# A nanobody interface with a DUF982 protein

The target was a DUF982 domain-containing protein from the Sinorhizobium/Ensifer group of bacteria. Its binding site combined exposed strands, their neighboring loops and part of a helix.

Target sequence: MGTVWGECVILDLPDLDGVQIVWHPAYAARLLIDSWPVDHGRAYGTAINACADAMVGICTGERARIAFIAAINEAKIDLLA

Starting nanobody (VHH) sequence: EVQLQASGGGFVQPGGSLRLSCAASGATLDSSVTGWFRQAPGKEREFVSAIQSGDVVRHYYADSVKGRFTISRDNSKNTVYLQMNSLRAEDTATYYCAWGDRYDPYTGKPYWGQGTQVTVSS

Structure prediction before any mutation:
């Protein structure tokens, strides 16, 4: 369960993961857990927590989206849109 | 089954224009995103542009194409267009369209169309 975002995040992960179009905190959390290409920093931790909170309705989907973008920027992953 | 048909490529001189089309079947242009990517031989795939139809419609462009390329959609034809003006040699590539459903909670991997070749040369 997660709130579908009003605006997606498009990113290009390295290797076979490639281009991802993310509309949901649940899928963002899956990418953070399973596909993150670098060591985990502070923004990574914030994003994990925000996505988990959004899935259970504790915070807004938009707050989770913002946290996910911050984790992308921290990891220097290509944020395409 | 989602299918995307990219077309409209060709040979053009520098400064010229082309319009690419991405016709979708089994897919809707509402509540989705459609994008264009390109890949030249020996280079990595590069994001070009996207039209995102979420709560509002948003248009995105790579810095290298801003002001020269325009993305648009025609829902009556279930088709997304990329108008490419002021073309340069570095725009030479195979162009691919990609589509993603807003309501798929399980995967963010796009559906990809076959490529259409754009060649900009004197």
């Amino acid at each position: 369960m997660g709130t579908v975002w009003g605006e997606c995040v498009i990113l290009d992960l390295p290797d076979l993961d490639g281009v991802q179009i993310v509309w949901h905190p649940a899928y963002a959390a899956r990418l953070l857990i399973d596909s993150w290409p670098v060591d985990h920093g502070r923004a990574y931790g914030t994003a994990i927590n925000a996505c988990a909170d959004a899935m259970v309705g504790i915070c807004t989907g938009e707050r989770a989206r913002i946290a996910f973008i911050a984790a992308i920027n921290e990891a220097k992953i290509d944020l395409l849109a | 089954e989602v299918q995307l048909q990219a077309s409209g490529g060709g040979f053009v001189q520098p400064g010229g224009s082309l319009r690419l089309s991405c016709a979708a079947s089994g897919a809707t242009l509402d509540s989705s995103v459609t994008g264009w990517f390109r890949q030249a031989p020996g280079k990595e795939r590069e994001f070009v542009s996207a039209i995102q139809s979420g709560d509002v419609v948003r248009h995105y462009y790579a810095d290298s194409v801003k002001g020269r390329f325009t993305i648009s959609r025609d829902n009556s034809k279930n088709t997304v267009y990329l108008q490419m003006n002021s073309l340069r040699a570095e725009d030479t590539a195979t162009y691919y369209c990609a589509w993603g459903d807003r309501y798929d909670p399980y995967t963010g991997k796009p559906y990809w169309g076959q490529g259409t070749q754009v060649t900009v040369s004197s």

All structures and binding outcomes here were computed, not measured. Residues are numbered sequentially along each chain, without an antibody numbering scheme.

In the starting model, the binder's CDR1 lay against target Cys8, Ile21 and Trp23, and CDR2 followed the target loop from Gly6 to Cys8. CDR3 reached from target Val4 across to Arg30, while framework aromatics covered target Val19, Leu80 and Ala81. Each round edited the parent, meaning the best binder up to that point.

## The CDRs along the target's loops and strands

Round 1 introduced G54R/R58M in CDR2. Gly54 had grazed target Gly6 and Trp23, while Arg58 lay against target Glu7 in a salt bridge. Our calculations indicated that the pair strongly disfavored complex formation. Arg54 packed against target Gly6 and hydrogen-bonded to its backbone, but binder Asp55 lost its own hold there. Met58 scarcely reached Glu7, and binder Phe37 left target Leu80. The new bond probably could not repay a disturbed loop and the loss of a polar partner for Glu7.

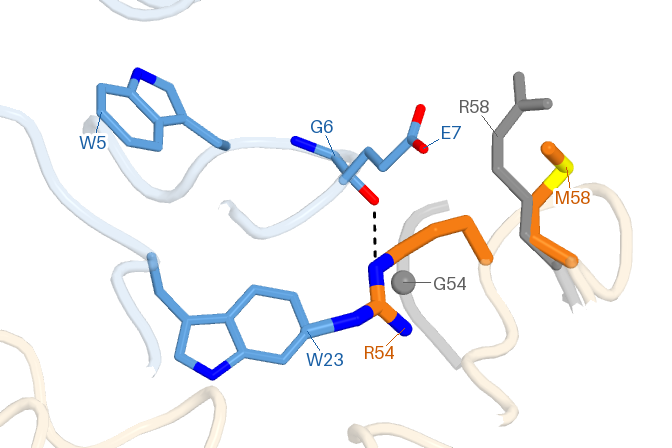
G54R/R58M near target Trp5, Gly6, Glu7 and Trp23, with old side chains gray, new ones orange and target residues blue. These views use one predicted model apiece and draw its polar contacts as dashes; only those that persist from model to model count as bonds in the text.

Round 2 tried R102P/K109A in CDR3. Arg102 had rested on target Val4 and Trp23, hydrogen-bonding to the Trp5 backbone and, through its own backbone, to His24. Lys109 skimmed target Asp17, Val19, Gln20 and Tyr27. The predicted outcome was a large loss of affinity. No reliable pose emerged, plausibly because proline has neither arginine's reach nor its hydrogen-bond donors.

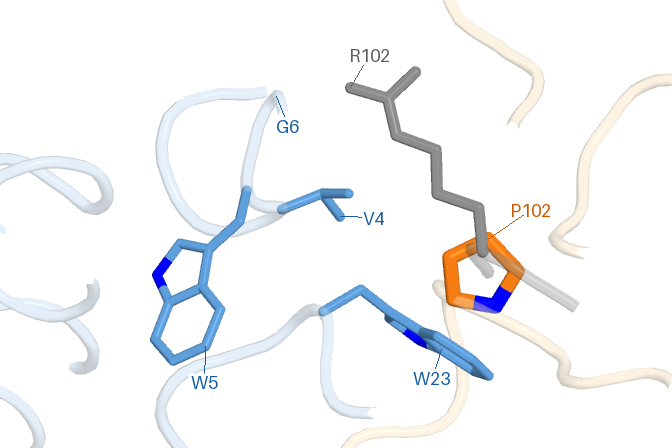
R102P near target Val4, Trp5, Gly6 and Trp23.

Round 3 made V33M/D104N. Val33 in CDR1 had packed against target Cys8, Ile21 and Trp23, while Asp104 brushed target His24. With these edits introduced, predicted affinity rose, and the variant became the parent. Met33 kept Cys8 and Ile21 and exchanged Trp23 for target Ile10. Asn104 stayed peripheral, and binder Tyr103 came off target Val4. The longer, flexible methionine may have fitted the hydrophobic strand surface better, though removing a charge at 104 could also have helped.

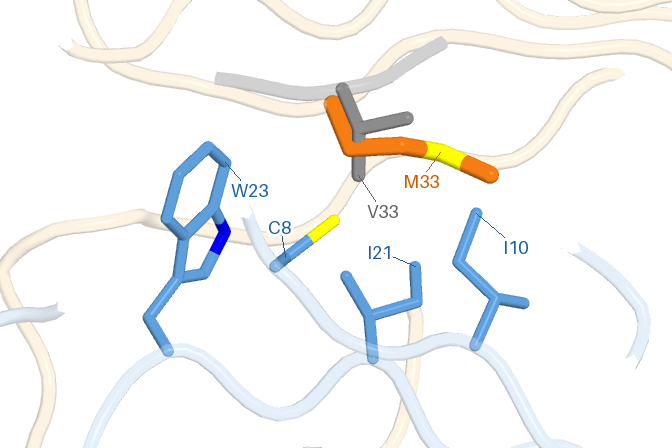
V33M among target Cys8, Ile10, Ile21 and Trp23.

Round 4 tested Y106K/G108L. Tyr106 had lightly touched target Tyr27 and Arg30, and the Gly108 backbone hydrogen-bonded to Tyr27 and the target Ile21 backbone. The calculations weighed heavily against complex formation, and the binder could not be placed with confidence. Such a close approach between main chains probably left little room for leucine.

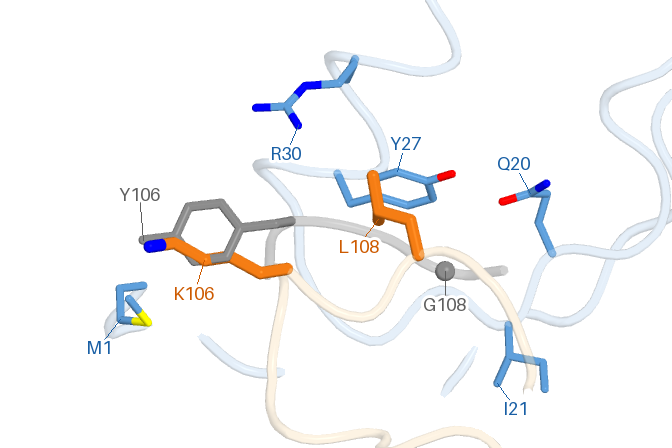
Y106K/G108L laid onto the parent's pose, with target Met1, Gln20, Ile21, Tyr27 and Arg30.

Round 5 brought R58N/P110I. Arg58 had paired with target Glu7, and Pro110 sat on target Val19 and Ile21. A large loss of affinity was predicted, with no dependable pose. Asparagine may have been too short for Glu7, and isoleucine, although hydrophobic, lacks the ring that restrains a loop's backbone.

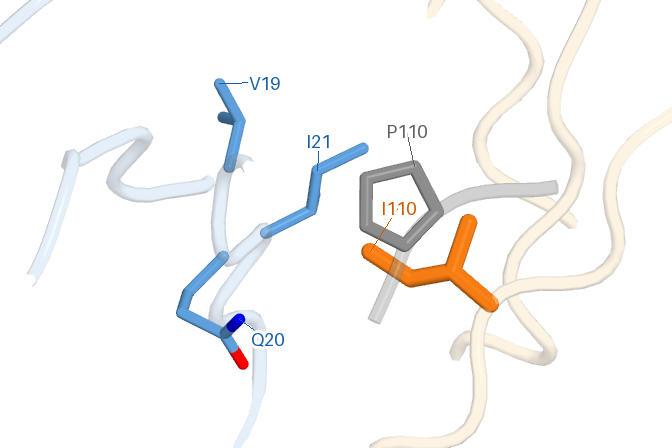
P110I beside target Val19, Gln20 and Ile21.

Round 6 introduced Q52K/G108V. Gln52 had lain against target Glu7 and Cys8, bonding to the Cys8 backbone, while Gly108 bonded to target Ile21 and Tyr27. With both edits in place, modelled affinity fell sharply, and the pose was uncertain. Lysine cannot accept a hydrogen bond as glutamine's amide can, and branched valine may have crowded the backbone pairing.

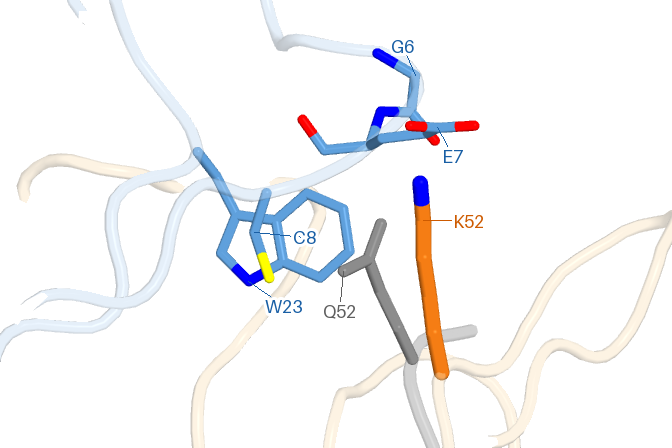
Q52K laid onto the parent's pose, with target Gly6, Glu7, Cys8 and Trp23.

Round 7 tried G100F/K109L. Gly100 had made glancing contact with target Ile21 and Trp23, and Lys109 with target Val19, Gln20 and Tyr27. Our calculations indicated that the pair strongly disfavored binding. Without a trustworthy pose, contacts could not explain this, although a phenyl ring replacing glycine might have distorted CDR3.

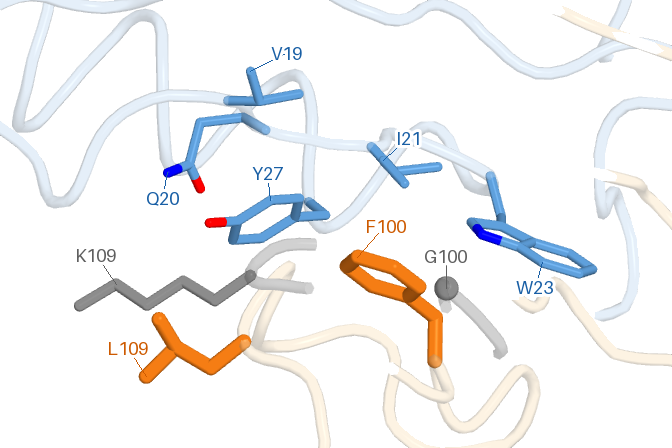
G100F/K109L near target Val19, Gln20, Ile21, Trp23 and Tyr27.

## Around target Glu7 and Trp23

Round 8 made R58Q/Y103N. Arg58 still had its salt bridge to target Glu7, and Tyr103 only brushed target His24. The predicted outcome was a gain of affinity, and both edits joined V33M/D104N in the new parent. Gln58 packed against Glu7 and hydrogen-bonded to it, while Asn103 remained marginal. The salt bridge was evidently dispensable. Glutamine perhaps combined the polarity missing from methionine with the reach missing from asparagine, but its effect was not separated from that of Y103N.

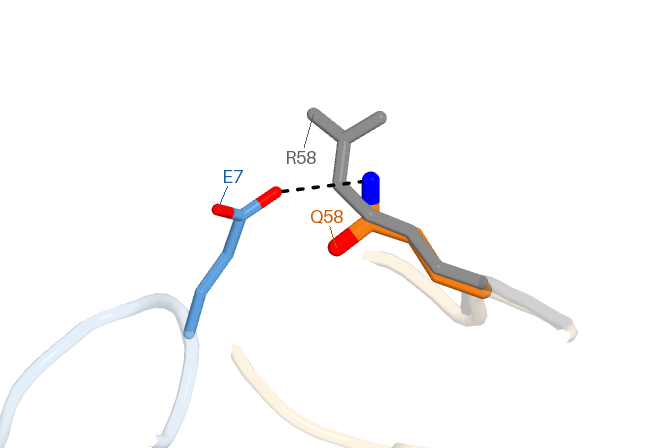
R58Q beside target Glu7.

Round 9 tested S32Y/S53A, at serines that had both grazed target Trp23. With these edits introduced, predicted affinity dropped steeply. Ala53 packed against Trp23, but Tyr32 found no lasting partner. Binder Gln52 abandoned target Cys8 for the Gly6 backbone, and binder Phe37 lost target Leu80. That rearrangement probably cost more than the added packing returned.

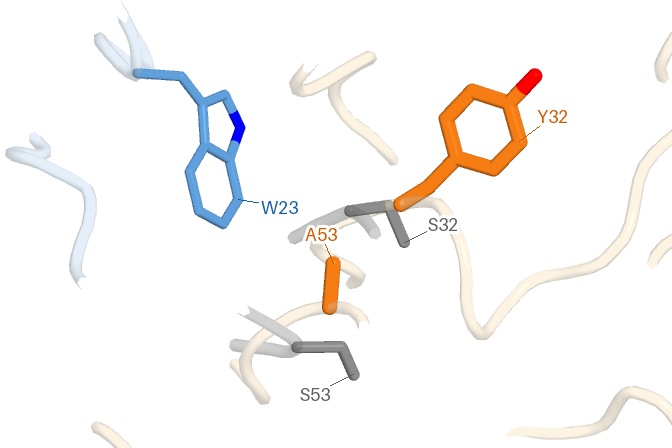
S32Y/S53A beside target Trp23.

Round 10 changed the same serines at the edge of target Trp23 with S32R/S53I. The calculations strongly disfavored this complex. Neither new side chain did more than skim the target. Binder Arg102 and Pro105 gained contacts with target Val4, and binder Tyr106 with target His24, but Arg102 lost its His24 bond and binder Asp55 released target Gly6. The original backbone hydrogen bonds seemed to be worth more than their replacements.

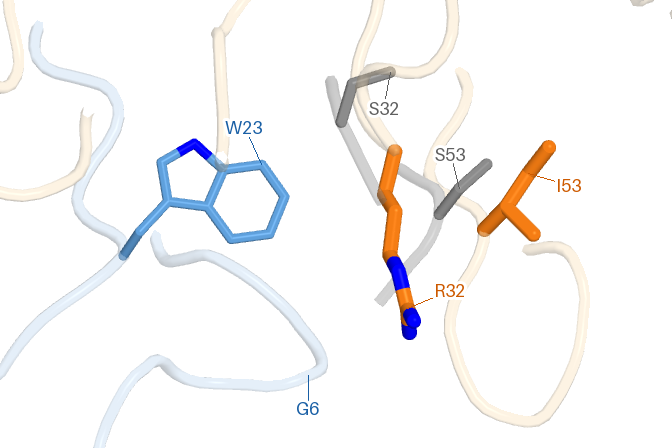
S32R/S53I near target Gly6 and Trp23, with the parent laid onto the new pose.

## CDR3 and the surface around target Trp23 and His24

Round 11 introduced N104D/P105G, restoring the original aspartate. Asn104 had barely reached target His24, against which Pro105 packed. The prediction was a loss of affinity. Asp104 remained peripheral, and Gly105 only brushed target His24, Ala26 and Tyr27. Losing proline's packing and rigidity was a likely cause, though the returning charge may have contributed.

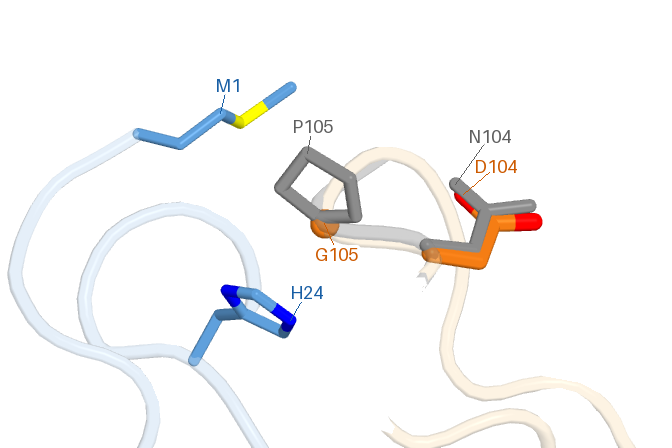
N104D/P105G near target Met1 and His24.

Round 12 tried R102I/Y106V. Arg102 had linked target Val4 and Trp5 with Trp23 and His24, and the Tyr106 backbone bonded to target Arg30. With the pair introduced, computed affinity fell sharply, and no convincing pose remained. Isoleucine offered hydrophobic surface but presumably could not replace arginine's side-chain bond to Trp5.

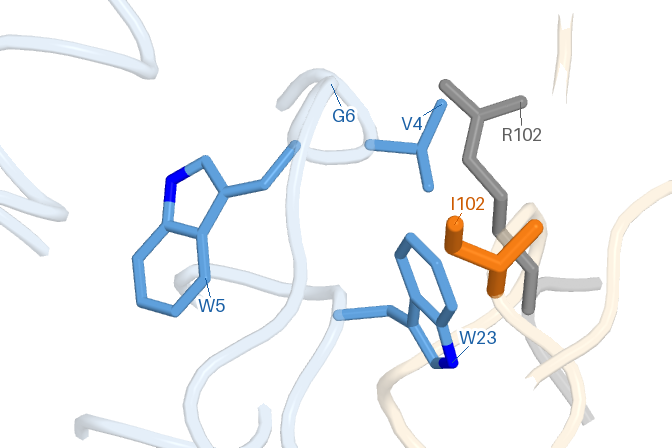
R102I laid onto the parent's pose, with target Val4, Trp5, Gly6 and Trp23.

Round 13 made S32Y/D101Q, where both old residues had only slight contact with target Trp23. Our calculations indicated that complex formation was strongly disfavored. The pose was too uncertain for contacts to explain why. Every variant enlarging Ser32 had fared poorly, suggesting limited room, although each carried another edit.

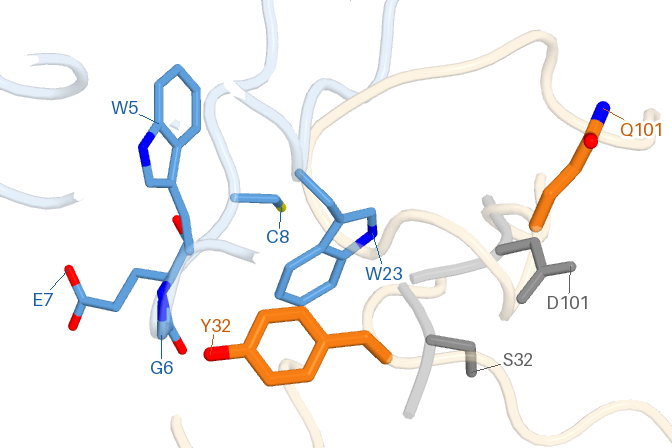
S32Y/D101Q laid onto the parent's pose, with target Trp5, Gly6, Glu7, Cys8 and Trp23.

Round 14 tested R102H/G108D. Arg102 had spanned the target loops bearing Trp5 and Trp23, and Gly108 paired with the target Ile21 backbone. The predicted outcome was a large loss of affinity, without a well-defined complex. Histidine was probably too short for that span, and aspartate, like leucine and valine before it, added a side chain where space looked tight.

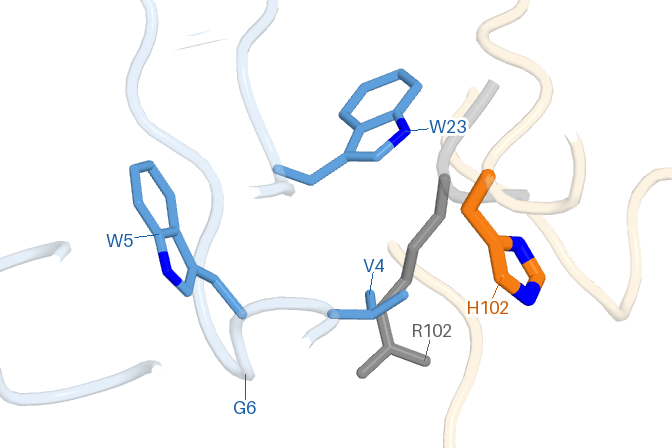
R102H near target Val4, Trp5, Gly6 and Trp23.

Round 15 brought R102I/Y106M, replacing the arginine on target Val4 and Trp23 and the tyrosine whose backbone met target Arg30. With these edits, modelled affinity fell far below the parent's, and the pose was unresolved. The similar result with valine or methionine at 106 cast suspicion on the shared R102I, without isolating it.

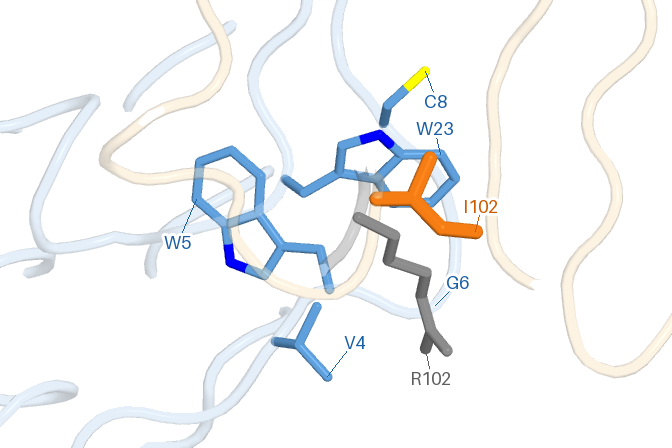
R102I laid onto the parent's pose, with target Val4, Trp5, Gly6, Cys8 and Trp23.

Round 16 introduced S53P/Y106F. Ser53 had grazed target Trp23, and Tyr106 made its backbone bond to target Arg30. The calculations indicated that the pair disfavored binding. Pro53 packed against Trp23, and Phe106 settled on target His24 and Ala26 without the Arg30 bond. Binder Gln52 lost its packing against target Cys8, and binder Asp55 let go of target Gly6. Added hydrophobic contact again seemed not to compensate for unsettling CDR2.

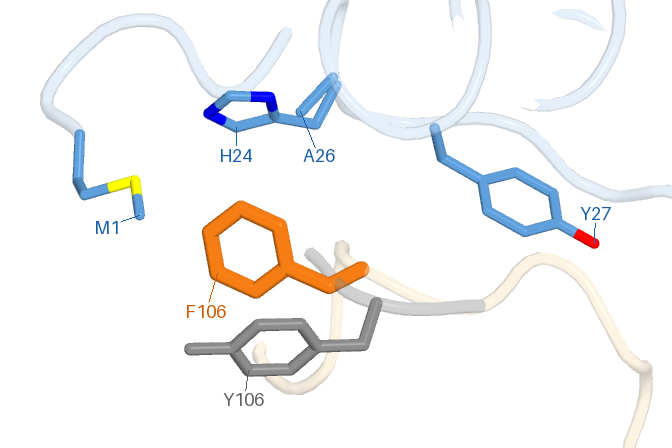
Y106F near target Met1, His24, Ala26 and Tyr27.

Round 17 tried R102G/K109R. Arg102 had engaged target Val4, Trp5, Trp23 and His24, while Lys109 lay loosely by target Asp17, Val19, Gln20 and Tyr27. A large loss of affinity was predicted, and the binder found no reliable placement. Glycine removed the whole bridging side chain, for which an arginine elsewhere in the loop was apparently no substitute.

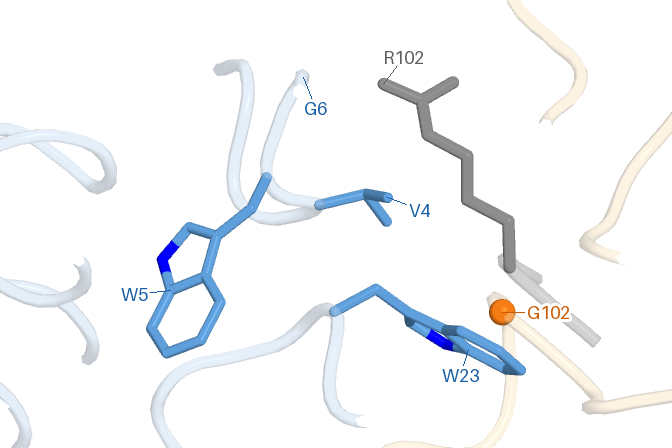
R102G near target Val4, Trp5, Gly6 and Trp23.

Round 18 made D101W/R102L. Asp101 had skimmed target Trp23, beside Arg102's contacts with both target loops. With the pair introduced, predicted affinity fell steeply, leaving no credible pose. Leucine's side chain cannot hydrogen-bond, which probably mattered here, and the bulky neighboring tryptophan may have further disturbed CDR3.

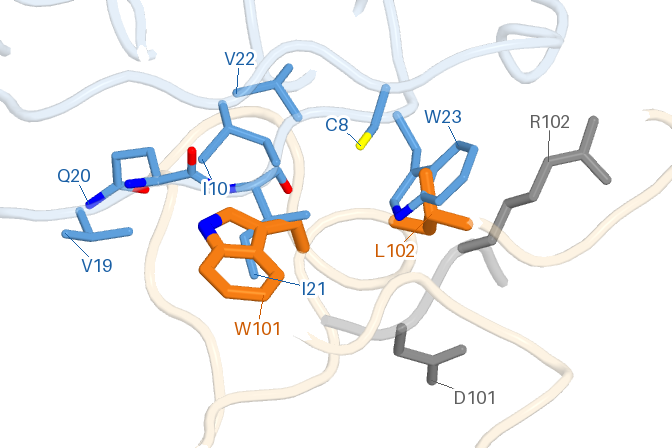
D101W/R102L laid onto the parent's pose, with target Cys8, Ile10, Val19, Gln20, Ile21, Val22 and Trp23.

## The interface as a whole

The best design came from round 8 and carried V33M/R58Q/Y103N/D104N. It was predicted to bind better than the starting nanobody, through a confidently modelled interface.

Final sequence: EVQLQASGGGFVQPGGSLRLSCAASGATLDSSMTGWFRQAPGKEREFVSAIQSGDVVQHYYADSVKGRFTISRDNSKNTVYLQMNSLRAEDTATYYCAWGDRNNPYTGKPYWGQGTQVTVSS

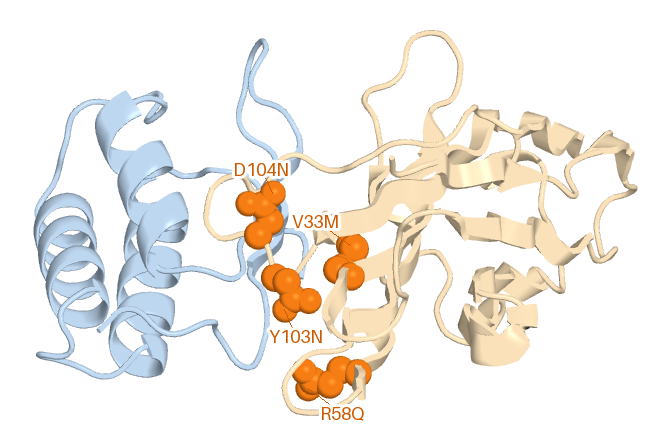
The final complex, with the target pale blue, the binder pale orange and side chains that differ from the start as orange spheres.

Because edits always came in pairs, preferences at single positions remained inferences. In CDR3, the predictions favored Arg102, long enough to pack across target Val4 and Trp23 while bonding to the Trp5 backbone, and Gly108, small enough to approach the target Ile21 backbone. They also favored retaining binder Pro105 against target His24, Pro110 against target Val19 and Ile21, and Tyr106 with its backbone bond to target Arg30.

Elsewhere, the preferred design placed a flexible hydrophobic side chain at binder position 33, over target Cys8, Ile10 and Ile21. Its glutamines at 52 and 58 supplied hydrogen bonds to the target Cys8 backbone and Glu7, and its Asp55 backbone paired with target Gly6. The framework aromatics Phe37, Phe47, Tyr60 and Trp112 covered target Val19, Leu80 and Ala81 but were never varied. Small, neutral polar residues were accommodated at binder positions 103 and 104.

The predictions argued against replacing binder Arg102, giving Gly108 a side chain, or adding bulk at binder positions 32, 53, 54, 100 and 101, however slight their contacts looked. They favored preserving the hydrogen bonds along the target's backbone over trading them for extra packing.